Sequence variants of a minibinder against a DUF6894 domain-containing protein

The target is a DUF6894 domain-containing protein from the Rhizobium/Agrobacterium group.

Target sequence: MPQYFFDLENGAGFLKDSDGRNLPDDVAIQKELAAILLDVAGDELNGIDPFTAEVTVRDQENGVVMKGTLSFRAA

Starting binder sequence: SLRLSRRLERRLARLIFKIGARLIRALNEAGITAAEIDIEGPSPDEEAFIQELTFERDGETRAIIVRIPVAAVLAELRRQ

Co-folded model of the target and the binder:
Amino acid sequence: MPQYFFDLENGAGFLKDSDGRNLPDDVAIQKELAAILLDVAGDELNGIDPFTAEVTVRDQENGVVMKGTLSFRAA
Amino acid sequence: SLRLSRRLERRLARLIFKIGARLIRALNEAGITAAEIDIEGPSPDEEAFIQELTFERDGETRAIIVRIPVAAVLAELRRQ
Repeated sequence: MPQYFFDLENGAGFLKDSDGRNLPDDVAIQKELAAILLDVAGDELNGIDPFTAEVTVRDQENGVVMKGTLSFRAA
Repeated sequence: SLRLSRRLERRLARLIFKIGARLIRALNEAGITAAEIDIEGPSPDEEAFIQELTFERDGETRAIIVRIPVAAVLAELRRQ
């Protein structure tokens, strides 16, 4: 099963994933990406203040295979 | 914009986030990566919170966008 790395960037800084996760396909990567972003947002929610976070998914050759962004704001 | 006590703001934000997160997760689990959803969409002029999850892959971008009106959520909180 291929290994993928999920790097997080948000207002608190940057966290490079050195552990990785073995995932079978793009659907699994997409589900994990959404789960990470939603968990981070829930942990870092600060009232009604705007929030944004980004996860970059890398393969074992450091190629970017997917990016996800979660934002929460008033409009 | 609404001026709220700090406690009410925190409760409002948590409820709005929970609603949006559940919907985004459900759509993603169903394989849907592009959608626009207006919760109780009474009027475009009404203040709302936007929760957006965007995916970029192979130069293509897709987004799940959920719009949640402030007044509807405030009314629900006040019933509690």

All structures described here are computed models, and all binding outcomes are predictions drawn from them rather than measurements.

The first mutant is Ala13Leu + Ile50Lys. Ala13, in the binder's first helix, rests against target loop residues Gly47 and Ile48. Ile50, in its second strand, pairs with the backbone of target Arg73 and touches Arg73 and Ala75. The resulting binder is predicted to bind far more loosely than the starting design, which is retained. No reliable bound arrangement emerges. Leucine may crowd the loop, or lysine may be repelled by target Arg73, but the effects cannot be separated.

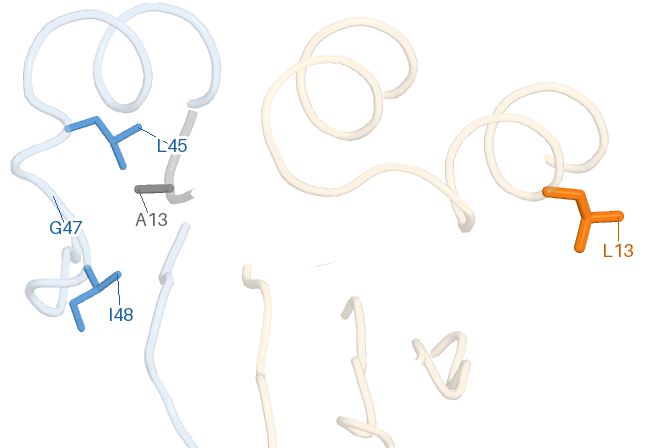
Ala13Leu is laid onto the starting design's pose, with the old side chain gray, the new one orange and target Leu45, Gly47 and Ile48 blue. Throughout, dashed lines are the polar contacts of just the one model drawn; the description keeps to bonds found in a majority of the models.

Glu9Ser shortens a first-helix residue that lies against target Ile48. Predicted binding after this change is improved, and it is carried forward. Serine only grazes Ile48, while binder Arg10 gains contact with target Gly47 and binder Phe17 loses target Leu38. Removing a charged group from beside a hydrophobic side chain may account for the gain.

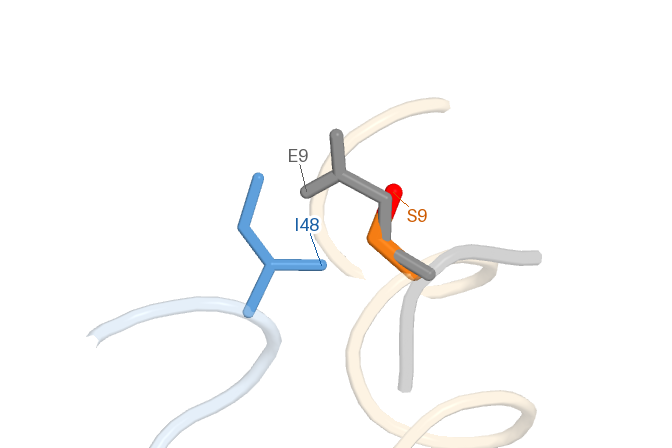
Glu9Ser is shown beside target Ile48.

Asn28Val alters a position farther along the same helix, where asparagine touches target Lys31. The change improves predicted binding and is kept. Valine contacts both Lys31 and Ala34 on the target helix, and binder Phe17 regains target Leu38. A compact nonpolar side chain probably suits the alanine methyl group and the lysine's hydrocarbon stem better than an amide does.

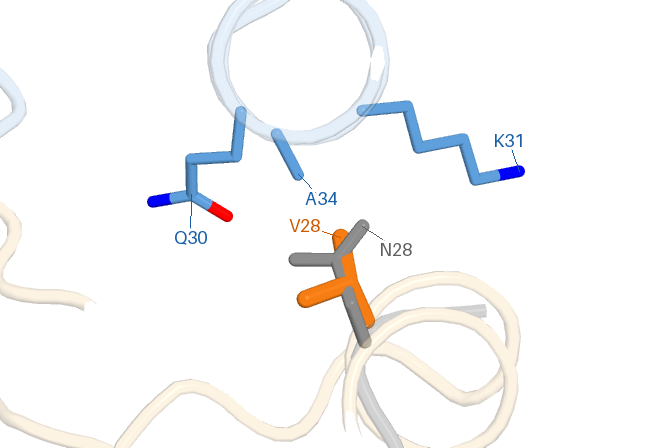
Asn28Val is shown with target Gln30, Lys31 and Ala34.

Phe49Tyr adds a hydroxyl to a second-strand ring that touches target Ile48, Phe72, Arg73 and Ala74. With this change, modeled binding stays put, and phenylalanine is retained. Tyrosine hydrogen-bonds to the backbone of target Gly47 but leaves Ile48, and binder Arg10 and Ile50 lose their packing against target Gly47 and Arg73, respectively. The new bond may merely offset these losses.

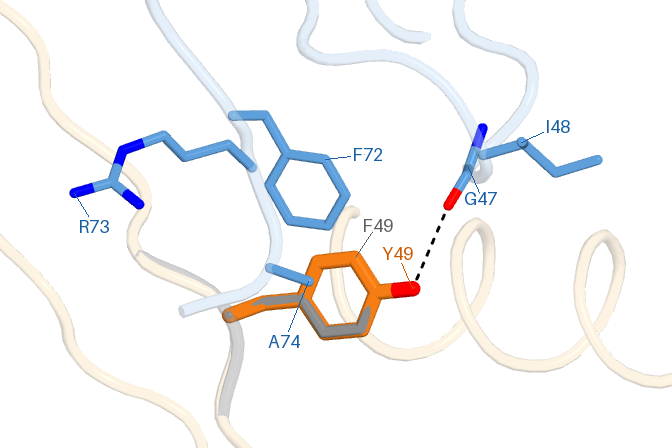
Phe49Tyr is shown among target Gly47, Ile48, Phe72, Arg73 and Ala74.

Phe17Ser + Arg25Val replaces two large first-helix residues. Phe17 sits among target Leu38, Ala41, Gly42, Leu45 and Phe72, while Arg25 lies on target Leu38 and forms a salt bridge with Asp39. This mutant is a looser predicted binder than the best design so far and is set aside. Both new side chains scarcely reach the target, the salt bridge disappears, and binder Arg10 and Arg14 lose contacts with the target loop. Lost packing and lost charge pairing could each contribute.

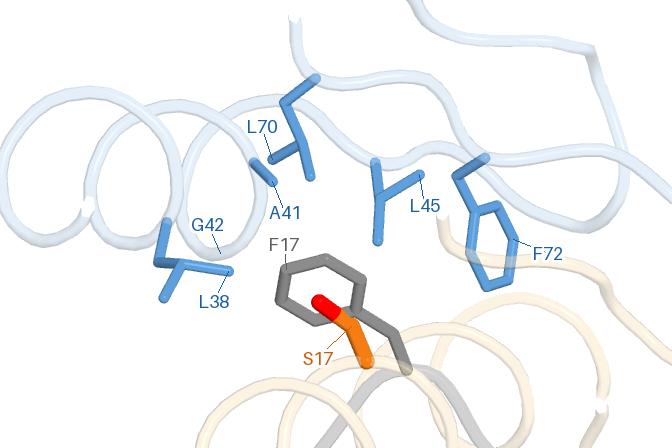
Phe17Ser is shown with target Leu38, Ala41, Gly42, Leu45, Leu70 and Phe72.

Phe17Val changes only the ring that spans target Leu38, Ala41, Gly42, Leu45 and Phe72. Computed binding after the change is reduced, so Phe17 stays. Valine keeps target Ala41, Leu45 and Phe72 but misses Leu38 and Gly42. Binder Arg14 also loses its hydrogen bond to the target loop, and binder Arg10 and Thr33 lose contacts. The cost may reflect these wider shifts as well as the smaller side chain.

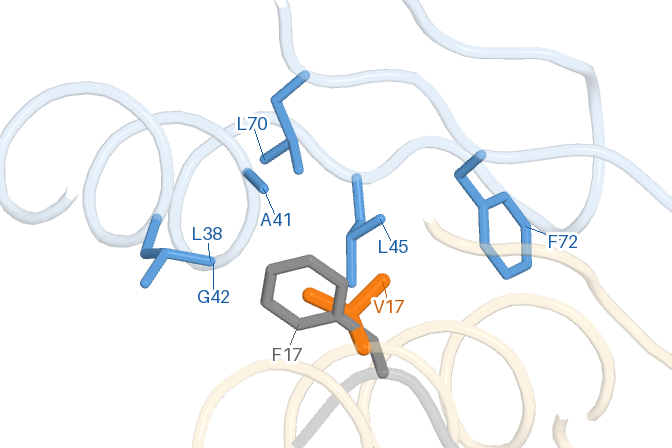
Phe17Val is shown with target Leu38, Ala41, Gly42, Leu45, Leu70 and Phe72.

Arg14Leu replaces a first-helix arginine that leans on target Leu45 and hydrogen-bonds to its backbone. The change has no appreciable effect on predicted binding and is not adopted. Leucine preserves the packing without the hydrogen bond, which suggests that this bond by itself adds little.

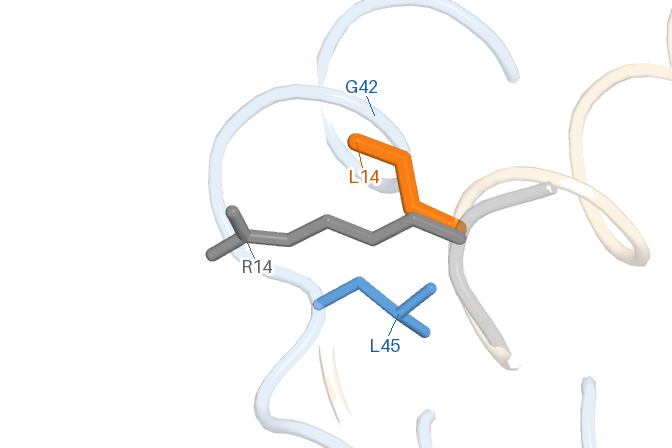
Arg14Leu is shown near target Gly42 and Leu45.

Ile16Ala + Glu40Asp shortens a first-helix residue touching target Phe72 and a binder loop residue with no persistent target contact. With this pair, predicted binding goes up, and both changes are carried forward. Ala16 still touches target Phe72, and Asp40 makes no lasting contact. Binder Arg10, Arg14 and Phe49 each lose some packing, so the contacts do not explain the gain. Alanine might relieve crowding near the target ring, but neither change is tested alone.

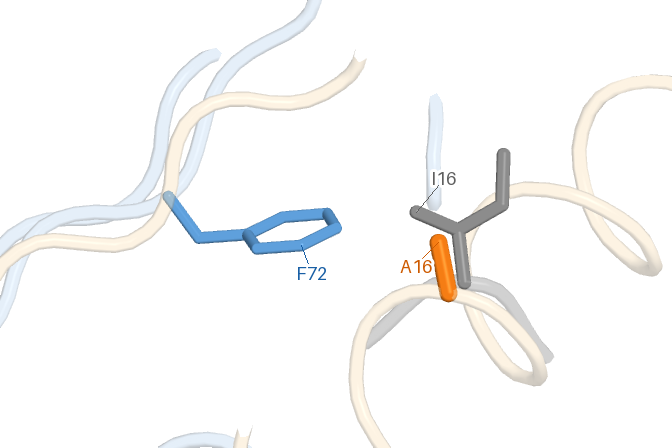
Ile16Ala is shown against target Phe72.

Arg10Gln + Glu47Ile alters a first-helix residue that contacts target Asn46 and a binder loop residue that brushes target Ala75. The resulting binder is expected to be about as tight as the best design so far and is not kept. Gln10 contacts target Gly47 instead, and binder Ala13 and Phe49 pick up target Ile48. Binder Ile47 still only skims Ala75, so its hydrophobic surface probably goes largely unused.

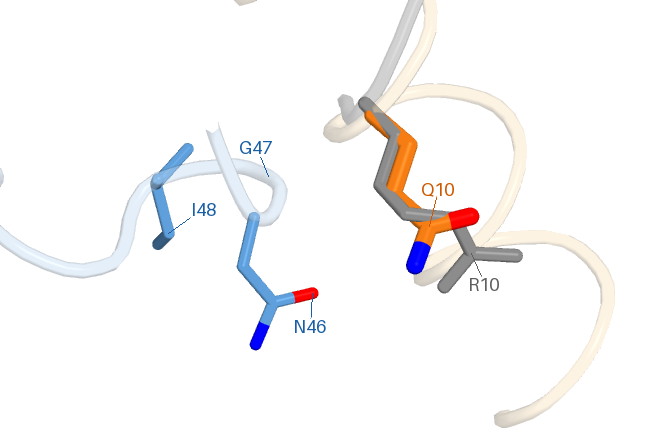
Arg10Gln is shown with target Asn46, Gly47 and Ile48.

Phe17Asp puts a carboxylate in place of the first-helix ring lying among target Leu38, Ala41, Gly42, Leu45 and Phe72. Predicted binding afterward is essentially unchanged, and Phe17 is retained. Aspartate keeps only target Leu45 and Phe72, while binder Ala13 gains target Phe72 and binder Gln51 gains target Leu70. A charge would ordinarily suit this nonpolar patch poorly, and the contacts do not clearly explain why it is tolerated when valine is not. The background now includes Ala16, which may let neighboring residues compensate.

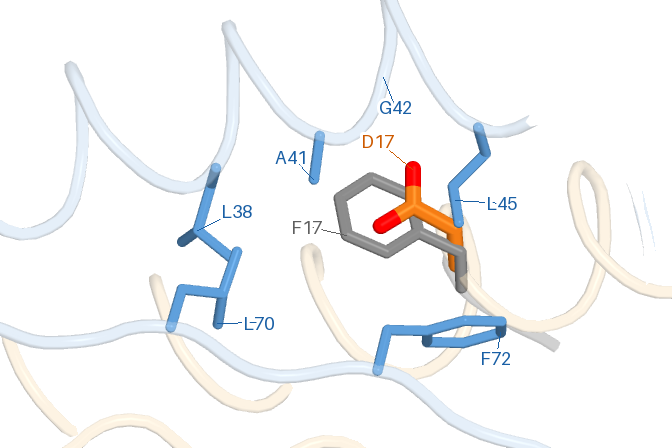
Phe17Asp is shown with target Leu38, Ala41, Gly42, Leu45, Leu70 and Phe72.

Ala16Ser adds a hydroxyl to the small helix residue touching target Phe72. The change leaves modeled binding about the same and is not adopted. Serine maintains the contact, binder Ala13 also reaches that ring, and binder Ile50 loses packing against target Arg73. Small size may matter more here than polarity.

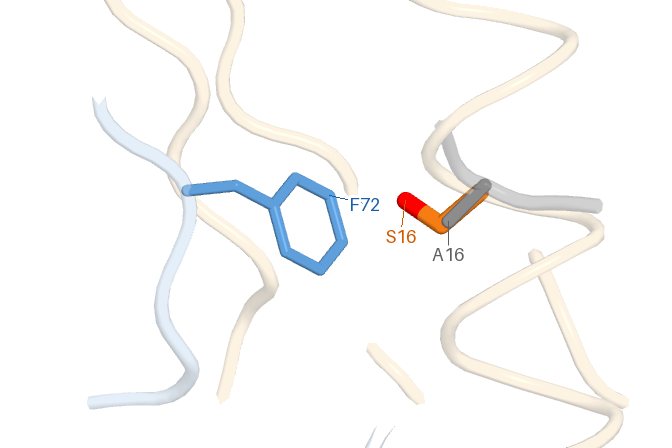
Ala16Ser is shown against target Phe72.

Phe49Val + Thr54His changes the binder's second strand, where Phe49 touches target Phe72 and Ala74, and Thr54 pairs with the backbone of target Thr69. Predicted binding holds steady, and neither change is kept. Valine retains only Phe72, and histidine preserves the pairing, which needs no particular side chain. New contacts from binder Ser9 to the target Ile48 backbone, and from binder Ala13 to target Ile48 and Phe72, may make up for the missing ring.

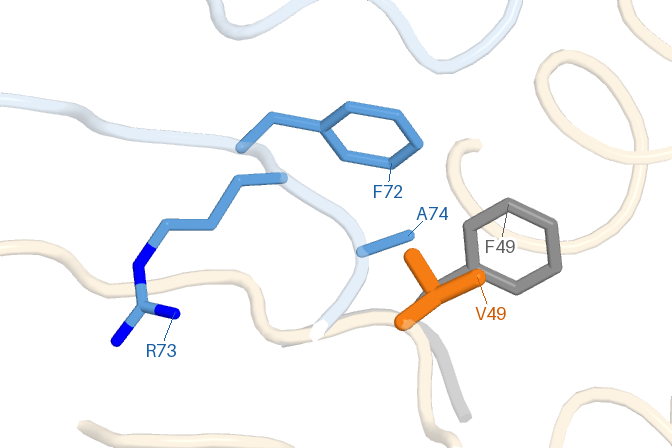
Phe49Val is shown with target Phe72, Arg73 and Ala74.

Phe55Ile replaces a second-strand ring resting on Gln30 and Leu33 of the target helix. The mutant is predicted to bind about as tightly as the best design so far, which stands. Isoleucine keeps these contacts and adds target Met66, while binder Thr33 loses target Gln30 and binder Leu53 loses target Ala34 and Leu70. An aliphatic side chain appears to serve as well as an aromatic one.

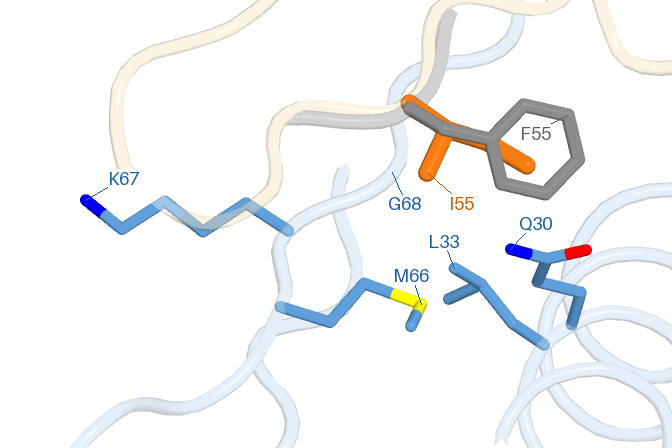
Phe55Ile is shown with target Gln30, Leu33, Met66, Lys67 and Gly68.

Glu47Asp shortens the binder loop residue that lightly touches target Ala75. Computed binding after this change is much the same, and glutamate stays. Aspartate makes equally faint contact, while binder Arg10 gains target Gly47. Together with the isoleucine result, this suggests that the position is too peripheral to matter much.

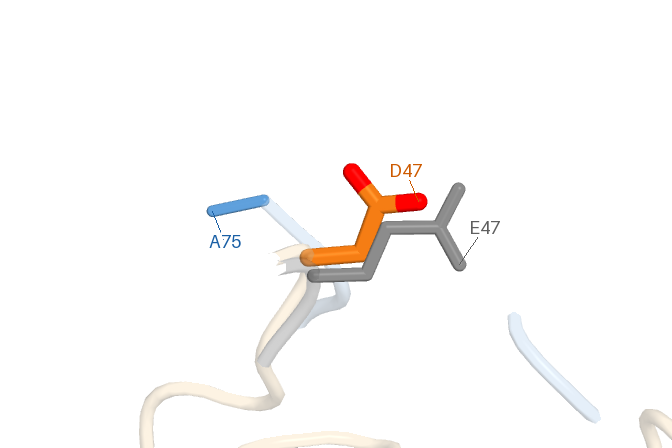
Glu47Asp is shown near target Ala75.

Glu52Thr + Arg57Asn alters two second-strand residues. Glu52 pairs with the backbone of target Ser71, while Arg57 forms a salt bridge with target Asp26, touches Met66 and hydrogen-bonds to the Val65 backbone. The pair has little effect on predicted binding and is not kept. Threonine preserves the pairing. Asparagine gives up the salt bridge and the Val65 bond but still touches Met66 and hydrogen-bonds to Asp26, which may be an adequate substitute.

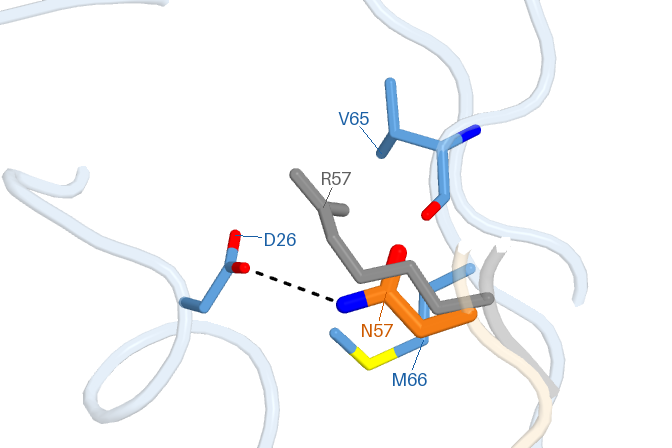
Arg57Asn is shown with target Asp26, Val65 and Met66.

Arg25Glu + Phe49Pro replaces the helix arginine that contacts target Leu38 and Asp39 and the strand ring that touches target Phe72 and Ala74. Predicted binding goes down sharply, and the mutant is discarded. Both new residues retain their packing, but the salt bridge to Asp39 is gone, binder Ala48 no longer pairs with target Ala75, and binder Ala13 leaves target Gly47. Glutamate may repel the aspartate, and proline, with its constrained backbone, may fray the strand. Their shares of the loss are unresolved.

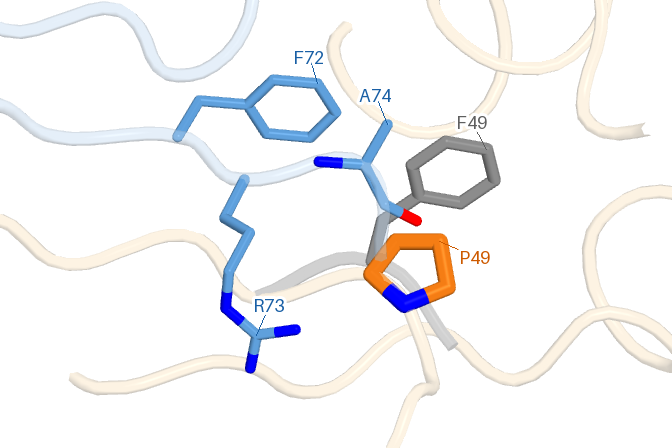
Phe49Pro is shown with target Phe72, Arg73 and Ala74.

Glu56Leu changes a second-strand residue paired with the backbone of target Lys67. The resulting binder matches the best design so far in predicted affinity and is not adopted. Leucine keeps the pairing and also lies against the lysine, while binder Arg10 and Ala13 gain contacts with the target loop. The backbone probably supplies most of this position's contribution.

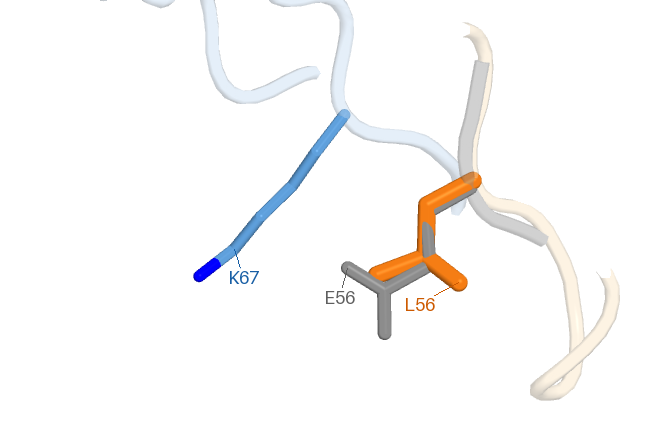
Glu56Leu is shown beside target Lys67.

Glu29Asn replaces a first-helix glutamate that lies against target Lys31 and forms a salt bridge with it. Predicted binding afterward is about the same, and glutamate is retained. Asparagine hardly reaches the lysine, so the salt bridge seems dispensable, perhaps because water competes for both charges.

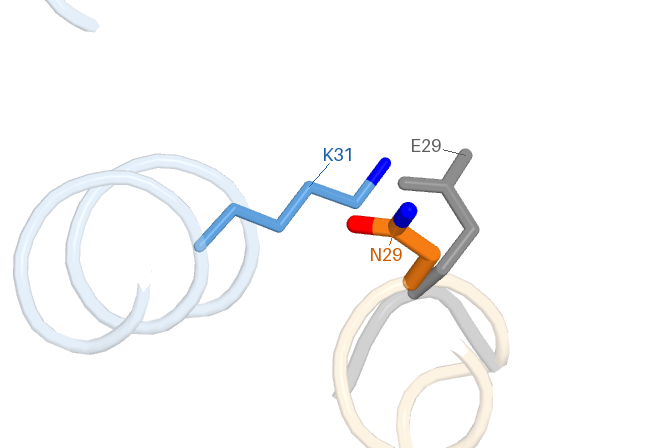
Glu29Asn is shown beside target Lys31.

The best design overall is Glu9Ser + Ile16Ala + Asn28Val + Glu40Asp, which is predicted to bind far better than the starting design and has a confidently modeled interface.

Final binder sequence: SLRLSRRLSRRLARLAFKIGARLIRALVEAGITAAEIDIDGPSPDEEAFIQELTFERDGETRAIIVRIPVAAVLAELRRQ

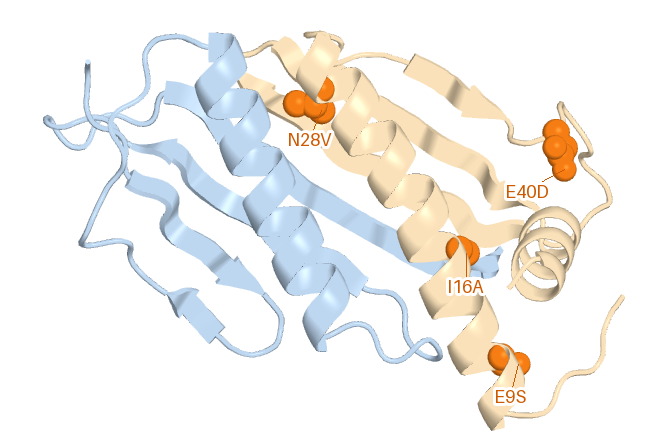
The final complex is shown with the target pale blue, the binder pale orange and the side chains that differ from the start as orange spheres.

The predictions favor a binder whose strand pairs with target residues 67 to 75 through the backbone at binder positions 48, 50, 52, 54 and 56. The side chains at 52, 54 and 56 tolerate the replacements tried. Between the paired residues, binder positions 49, 53 and 55 supply hydrophobic packing, with no apparent need for a ring at 49 or 55.

On the binder helix, the predictions favor a small neutral residue at 9 beside target Ile48 and a compact hydrophobic residue at 28 against target Lys31 and Ala34. A small residue at 16 fits beside target Phe72, although its benefit is seen only together with Glu40Asp. Phenylalanine at 17 covers the target's nonpolar patch most fully and outperforms valine, though aspartate is tolerated in the final background.

The salt bridges from binder positions 29 and 57 appear optional, whereas Arg25 is best left opposite target Asp39, since both double mutants that remove it have weaker predicted binding. The combinations most to be avoided are a bulkier residue at 13 with lysine at 50, and a negative charge at 25 with proline in the pairing strand.